Scientist: What is the target?

Colleague: A GST N-terminal domain-containing protein, or possibly one domain of it. The binder is an antibody Fv, and the site spans two helical patches, neighboring strands and connecting loops.

Scientist: The target sequence is: MITLYQFEDCPYCAMVRAVLEDLEIPYKKADVSRDKSDPVRKMLLLKSGVGTVPVAEINGEFIGESAAIIECLKKLKVG

The starting antibody is: VH: QVQLVQSGAEVKKPGASVKVSCETSGYTFLNHAISWVRQAPGHGLEWMGWIFTFSGYTNYAQKLQGRVTMTTDTSTSTAYMELRSLRSDDTAVYYCARGVDSPRHLAYWGQGTLVTVSS VL: DIQMTQSPSSVSASVGDRVTITCRASQGVGKLVAWFQHKPGKAPKLLIYAASILQSGVPSRFSGSGSGTDFTLTISSLQPEDFATYYCQQGYGRSLTFGQGTRLEIK

In silico complex, binder last:
């Protein structure tokens, strides 16, 4: 199960969505508050180490920053 | 109970490689990343990198880029760290560690593996 | 990489003393700081994570505080088993870095 924590209009989030779709990897979108004091935003910072979106949750592990997420997705697809 | 059991001590010459194993038990291997940390004699702790066991994604310390490879074997629930082109300042105790819910909060540690690099 | 600078490098103290160790990050790390205790011949032991959350099984005499760049570990009443080396560690972003360590010695 992959969940992408994101904003729909965020360009970096769009890049990750495009890679997920190109690689045909199933995922859920989870839109988050723009307010960094929101509890979900705080949880994402604690678990991923980054204060921005996108953040991907992959099998319970949290990875932030679009370049790192994309690298992770390409490794997952190759196996 | 979570256990991380590492391979035994090694003595290597400069220029060689070493591969340390970390066999895990007491939890679902693919649900947690494995981090590697070392300590040279007389020095503090130094993070080497982590591997997300589910995806195989690795994140290495910048100073070790190009010399380190972290891998896993899912069938044996074992993580590996290989360090190449060894130098005398790579002499250290090498630890594997697992976080609770990220590779950042290292609650569970292996017993350590001494690697000595000498000519 | 974010550098973590601990102070002091060593401290000499007696059983029952209050001991404070500080750690300063070279840039803001939010609350993403952990503290470890390390004794010779043993693996490091996690004491505190997220700056102030006590790890399960760690005595309540240990506490942590701080946010941003300045962080503190406090031992409220030193016990004989607390003589060890202590490390802070930041977990912001893609790298982890440890402070250089603080050796706590018996006076």

Numbering runs sequentially along each chain. HC and LC mark the heavy and light chains, and unmarked residues are the target's.

Colleague: Every structure and outcome here is a computed prediction, with no experimental check.

Scientist: Take HC Y57G with LC G91D/G93E. HC Y57 rests against I63, E71 and C72, LC G91 grazes G49, and LC G93 makes a backbone-to-backbone hydrogen bond with G49.

Colleague: Predicted binding is far weaker, with no reliable pose. Losing the aromatic ring could leave a gap, and the acids could crowd the G49 loop, but their effects can't be separated.

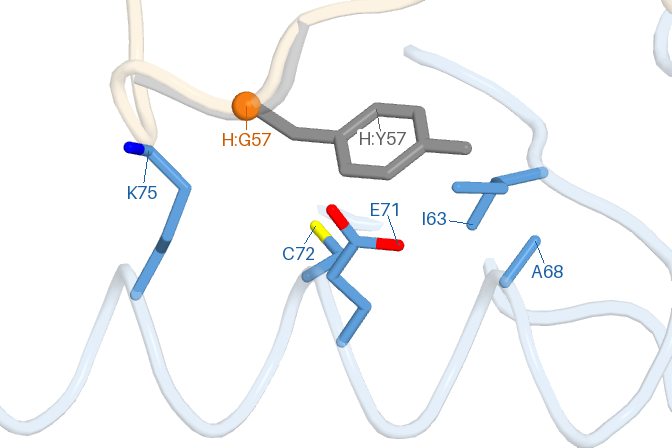
HC Y57G is overlaid on the incumbent's pose near I63, E71 and C72, with old side chains gray, new ones orange and target residues blue. Only one of the repeated predictions is pictured each time, with dashes for its possible hydrogen bonds; the description keeps to bonds found in a majority of the models.

Scientist: What about LC G30E, in CDR-L1? The glycine has no consistent contact.

Colleague: The predicted effect is positive, and this becomes the incumbent. The glutamate lies against L45, while LC Y92 loosens its contact there. Its methylene groups probably supply nonpolar surface that glycine lacks.

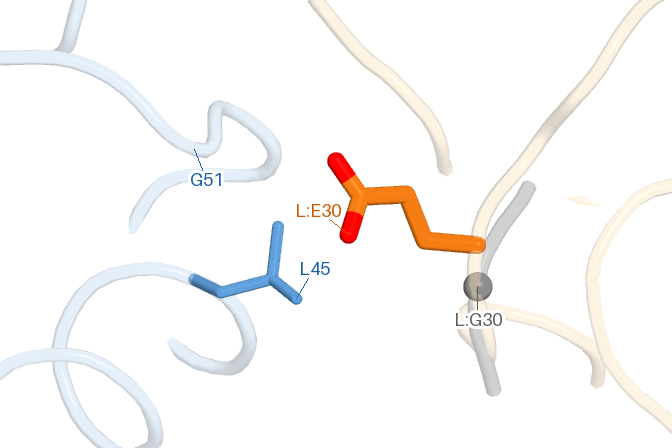
LC G30E is shown with L45 and G51.

Scientist: And HC F52Y/G56S with LC G93A? HC F52 sits on E61 and I63, HC G56 brushes K75, and LC G93 has its bond to G49.

Colleague: That ranks far lower, and no dependable pose emerges. Each change adds atoms, so crowding is plausible, though none can be singled out.

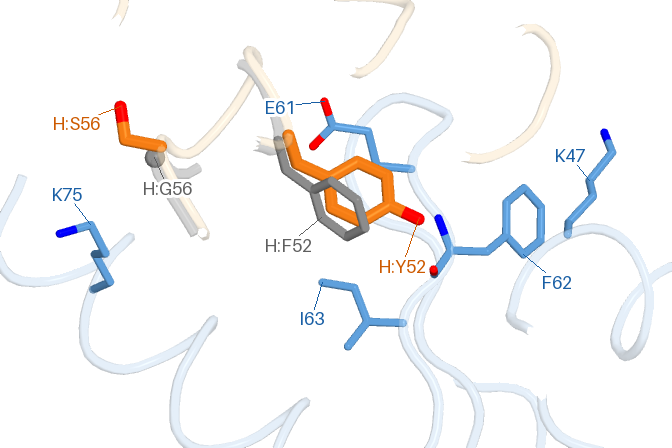
HC F52Y/G56S is overlaid on the incumbent's pose near E61, I63 and K75.

Scientist: LC K31 has no regular partner on the target. What does LC K31E do?

Colleague: It is predicted to strengthen binding, so it joins LC G30E in the incumbent. The glutamate reaches L45. Negative charge may suit this lysine-bearing helix better, although no salt bridge appears.

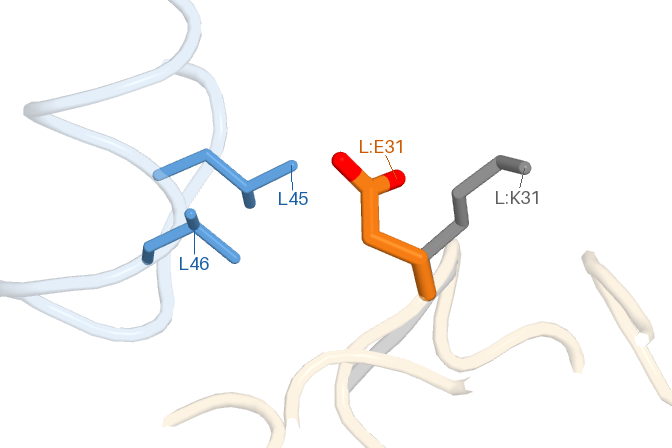
LC K31E is shown beside L45 and L46.

Scientist: Consider HC F54E/S55R/R104K. HC F54 contacts I58, N59 and L76, and HC S55 touches L76. HC R104 lies on G49 and hydrogen-bonds to the K47 and S48 backbone.

Colleague: The combination is computed to be very unfavorable, leaving the pose uncertain. Charges likely suit the greasy I58 and L76 patch poorly, and lysine may not reproduce arginine's branched hydrogen bonding. Either could contribute.

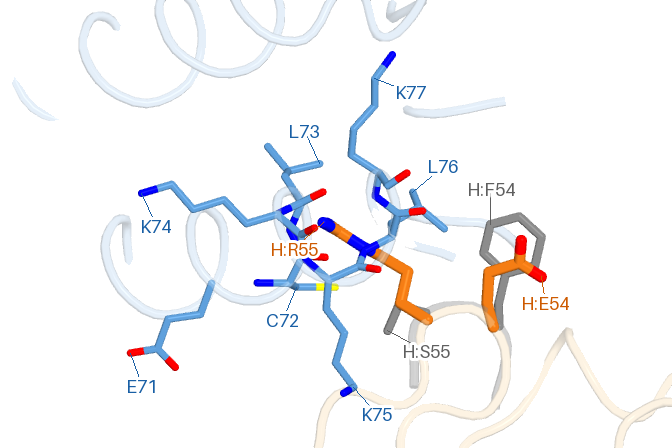
HC F54E/S55R is overlaid on the incumbent's pose near C72, K75 and L76.

Scientist: How does HC S102D fare, in CDR-H3? The serine lies against K47.

Colleague: Predicted binding is weaker. Aspartate still touches K47 but forms no salt bridge, so it may pay for shedding water without compensation. A nearby lysine doesn't guarantee that an acid helps.

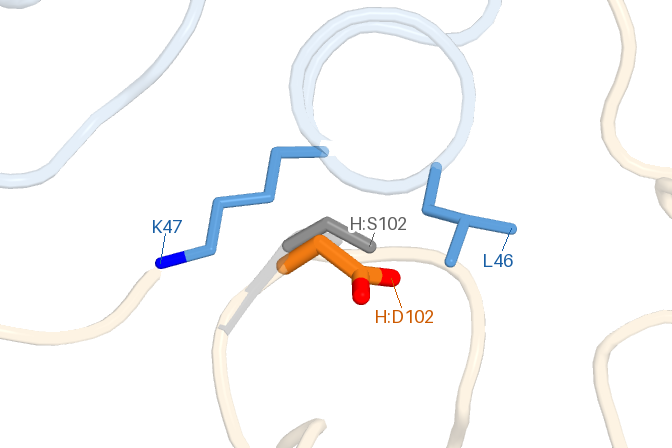
HC S102D is shown with L46 and K47.

Scientist: Now HC F54W/G56I with LC G91L. HC F54 covers I58, N59 and L76, while the glycines only skim K75 and G49, respectively.

Colleague: This variant ranks much lower. The tryptophan trades L76 for E61 and a backbone bond to K77, the isoleucine meets K75, and the leucine still hardly reaches G49. HC L30 and HC N31 lose their hydrogen bonds to N59, and HC F52 leaves E61. The combined bulk seems to displace established contacts.

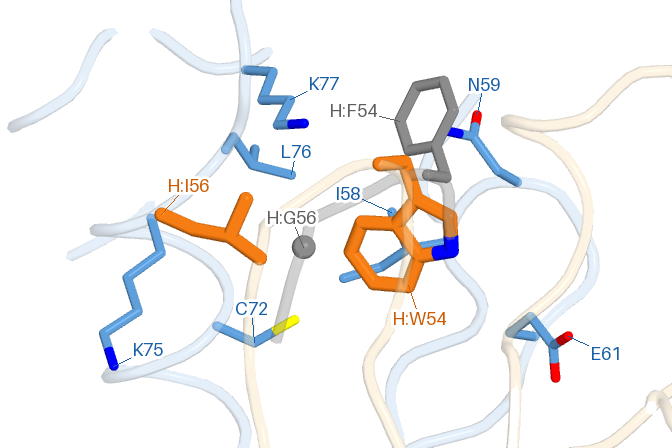
HC F54W/G56I is shown among I58, N59, E61, K75, L76 and K77.

Scientist: What of HC N31S/H105F with LC Y92R? HC N31 hydrogen-bonds to N59, HC H105 leans on L46, and LC Y92 lightly touches L45, G49 and G51.

Colleague: Predicted binding is stronger, and all three enter the incumbent. The serine gives up the N59 bond, the phenylalanine stays on L46, and the arginine just grazes G49. HC S102 gains a hydrogen bond to the L46 backbone as HC D101 leaves K47. CDR-H3 may be better seated, but no single change can take the credit.

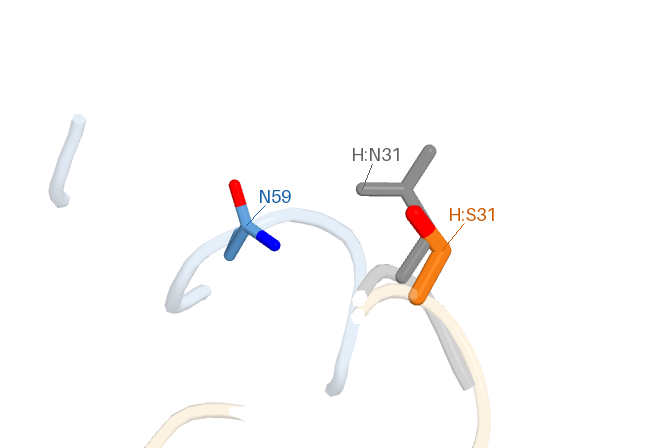
HC N31S is shown next to N59.

Scientist: And HC F52W alone, where the phenylalanine rests on E61 and I63?

Colleague: The predicted effect is negative. Tryptophan touches the same residues, so the contacts don't explain it. The larger ring may simply fit less well.

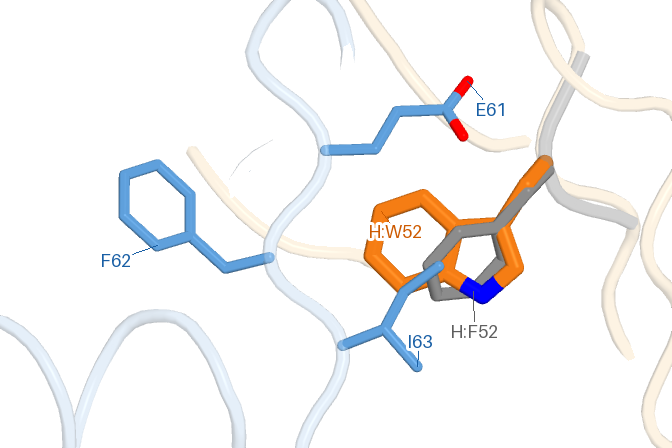
HC F52W is shown with E61, F62 and I63.

Scientist: LC E31 now only brushes L45 and L46. What happens with LC E31Q?

Colleague: It is predicted to weaken binding, even though glutamine settles against L46. The shapes are similar, which suggests that the negative charge matters more than contact here.

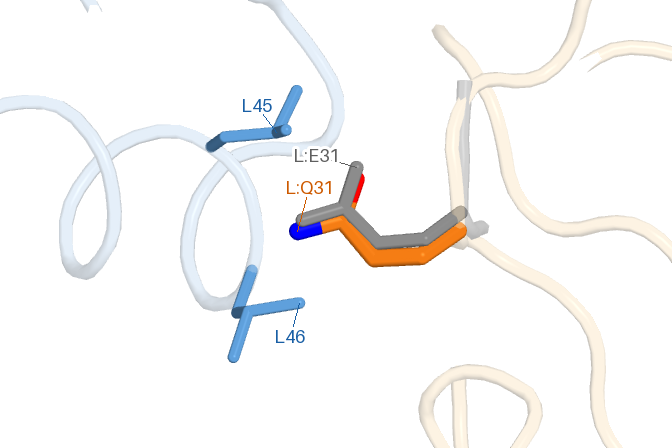
LC E31Q is shown beside L45 and L46.

Scientist: How about HC F52R, again replacing the ring over E61 and I63?

Colleague: Predicted binding is much weaker. Arginine keeps I63 and forms a salt bridge with E61, and HC D101 forms another with K47. But HC F54 shifts onto E61 and I63, and the bonds from HC L30 to N59 and HC S102 to L46 disappear. Charge pairing apparently can't replace the phenyl ring's fit.

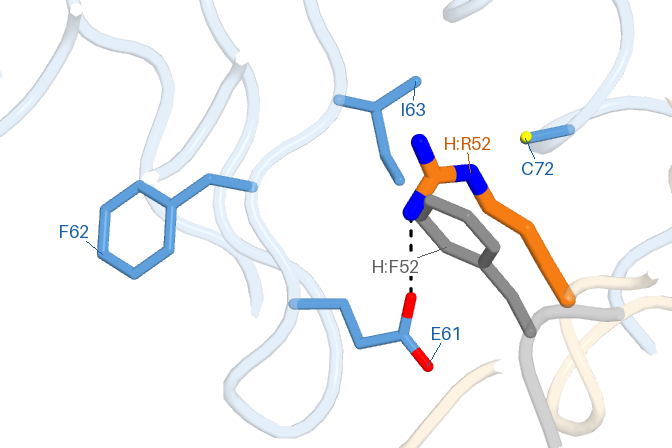
HC F52R is shown with E61, I63 and C72.

Scientist: LC E30 lies against L45. What does LC E30D do?

Colleague: Predicted binding is about the same, so the incumbent keeps glutamate. Aspartate also reaches L45, though HC R104 loses its bond to the K47 backbone. Either acid's length seems adequate.

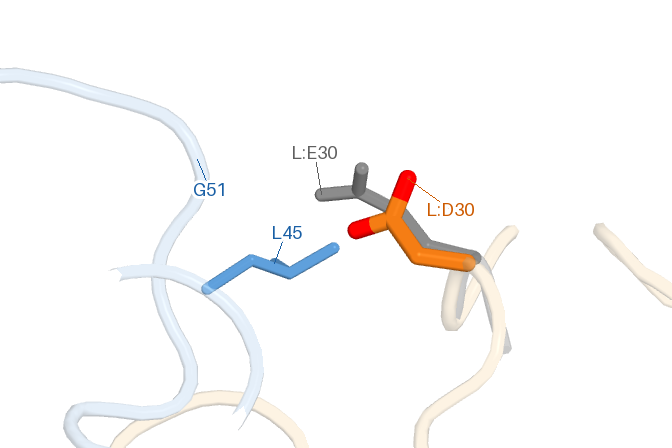
LC E30D is shown with L45 and G51.

Scientist: And HC F105A, at the ring that sits on L46?

Colleague: The predicted effect is neutral, and the phenylalanine stays. Alanine loses the contact, but HC S102 and LC Y49 move against L46, and HC D101 gains a backbone bond to K47. Neighbors apparently compensate, so the ring looks dispensable.

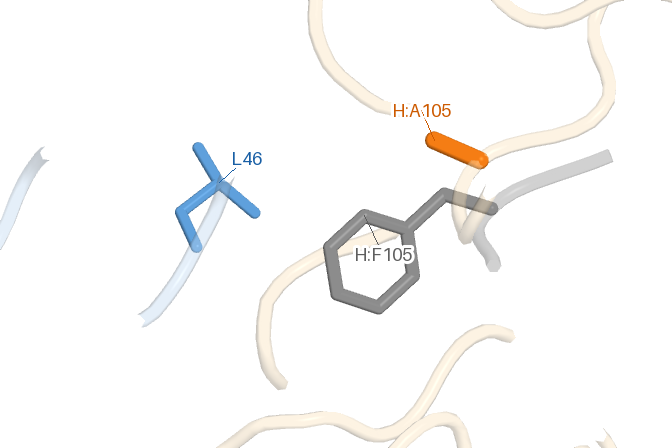
HC F105A is shown next to L46.

Scientist: Take HC A33I/Y57N/F105Y. HC A33 bonds to E61 through its backbone, HC Y57 covers A68, E71 and C72, and HC F105 contacts L46.

Colleague: That is computed to be strongly unfavorable. The isoleucine keeps the bond and leans on E61, and the new tyrosine bonds to the L46 backbone. The asparagine swaps A68 for K75, while HC F52 loses E61 and HC F54 loses L76. Removing the HC Y57 ring may unseat CDR-H2, but that change isn't isolated.

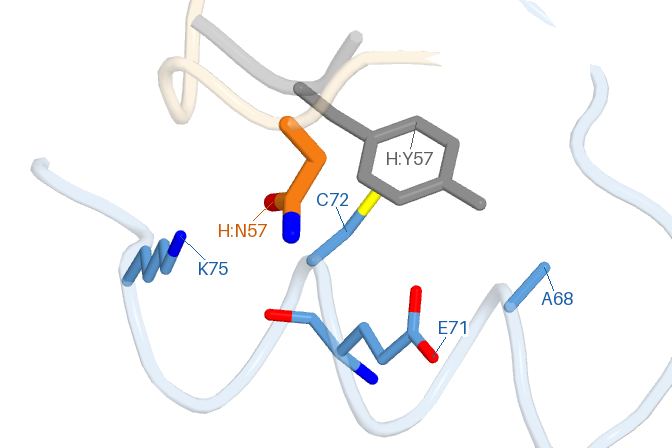
HC Y57N is shown with A68, E71, C72 and K75.

Scientist: What about HC S55W? The serine touches only L76.

Colleague: It ranks about level and isn't kept. Tryptophan is modelled deep among I2, I58, I63, C72, L73 and L76, with hydrogen bonds to E61. Meanwhile HC F54 loses L76, and HC Y57 loses A68 and E71. The gains and losses may cancel.

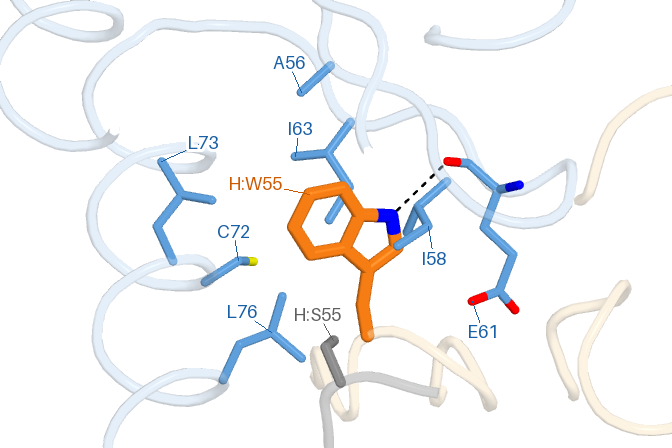
HC S55W is shown among I58, E61, I63, C72, L73 and L76.

Scientist: And HC A33F, in CDR-H1? The alanine offers just its backbone bond to E61.

Colleague: It is computed to be favorable and becomes the incumbent. The bond goes, but the ring covers E61 and I63. HC F52 extends to I58 and C72, and HC D101 gains a backbone bond to K47. The ring probably fills spare room and completes an aromatic cluster over the strands.

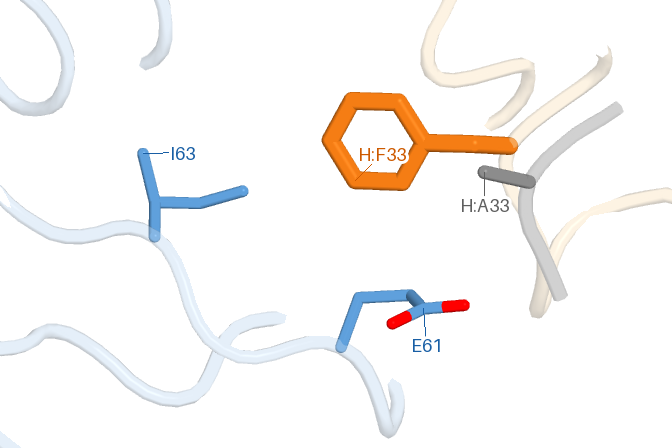
HC A33F is shown with E61 and I63.

Scientist: LC E31 now just skims L45. What does LC E31K do?

Colleague: Predicted binding is far weaker, with no trustworthy pose. That fits the preference for glutamate over lysine and glutamine. The starting design holds a pose with this lysine, though, so the penalty may depend on the other changes. So slight a contact can't explain its size.

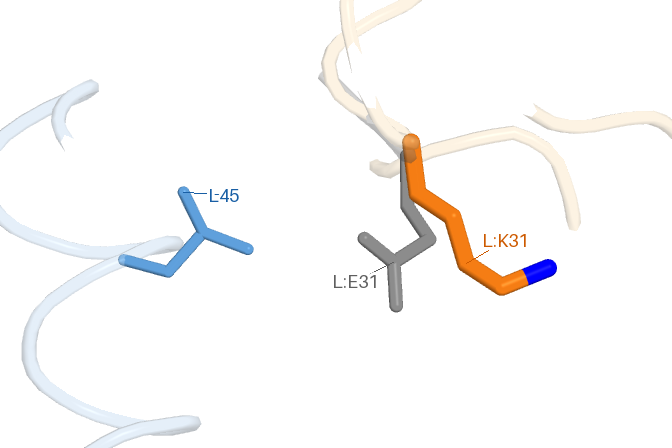
LC E31K is overlaid on the incumbent's pose near L45.

Scientist: Which design comes out best overall?

Colleague: The one with HC N31S/A33F/H105F and LC G30E/K31E/Y92R. Its predicted binding is far stronger than the starting design's, and its interface is modelled with confidence.

Its sequence is: VH: QVQLVQSGAEVKKPGASVKVSCETSGYTFLSHFISWVRQAPGHGLEWMGWIFTFSGYTNYAQKLQGRVTMTTDTSTSTAYMELRSLRSDDTAVYYCARGVDSPRFLAYWGQGTLVTVSS VL: DIQMTQSPSSVSASVGDRVTITCRASQGVEELVAWFQHKPGKAPKLLIYAASILQSGVPSRFSGSGSGTDFTLTISSLQPEDFATYYCQQGRGRSLTFGQGTRLEIK

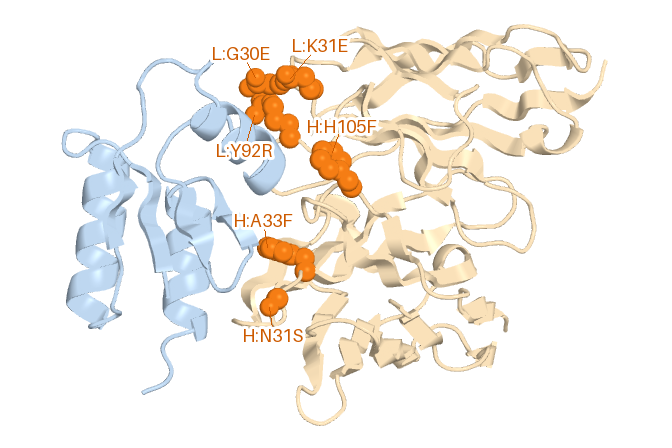
The final complex is shown with the target pale blue, the binder pale orange and the side chains that differ from the start as orange spheres.

Scientist: So what does this target want from a binder?

Colleague: The predictions favor aromatic cover for I58, E61, I63 and the helix from A68 to L76. That means phenylalanine at HC 33 and HC 52, and probably keeping HC F54 and HC Y57, which change only in combinations.

Around L45 to G49, they favor polar contacts with the target's backbone, from HC D101, HC S102, HC R104 and LC G93, with LC L32 against the leucines. Either acid serves at LC 30, glutamate is preferred at LC 31, and HC 105 tolerates alanine. HC L30 bonds to N59 and LC R94 pairs with E65, though neither is varied.

They disfavor tryptophan or arginine at HC 52, aspartate at HC 102, and glutamine or lysine at LC 31. Enlarging the glycines at HC 56, LC 91 and LC 93 looks risky, on evidence from combinations only. Extra contacts and salt bridges bring no predicted gain in the variants where they displace the existing fit.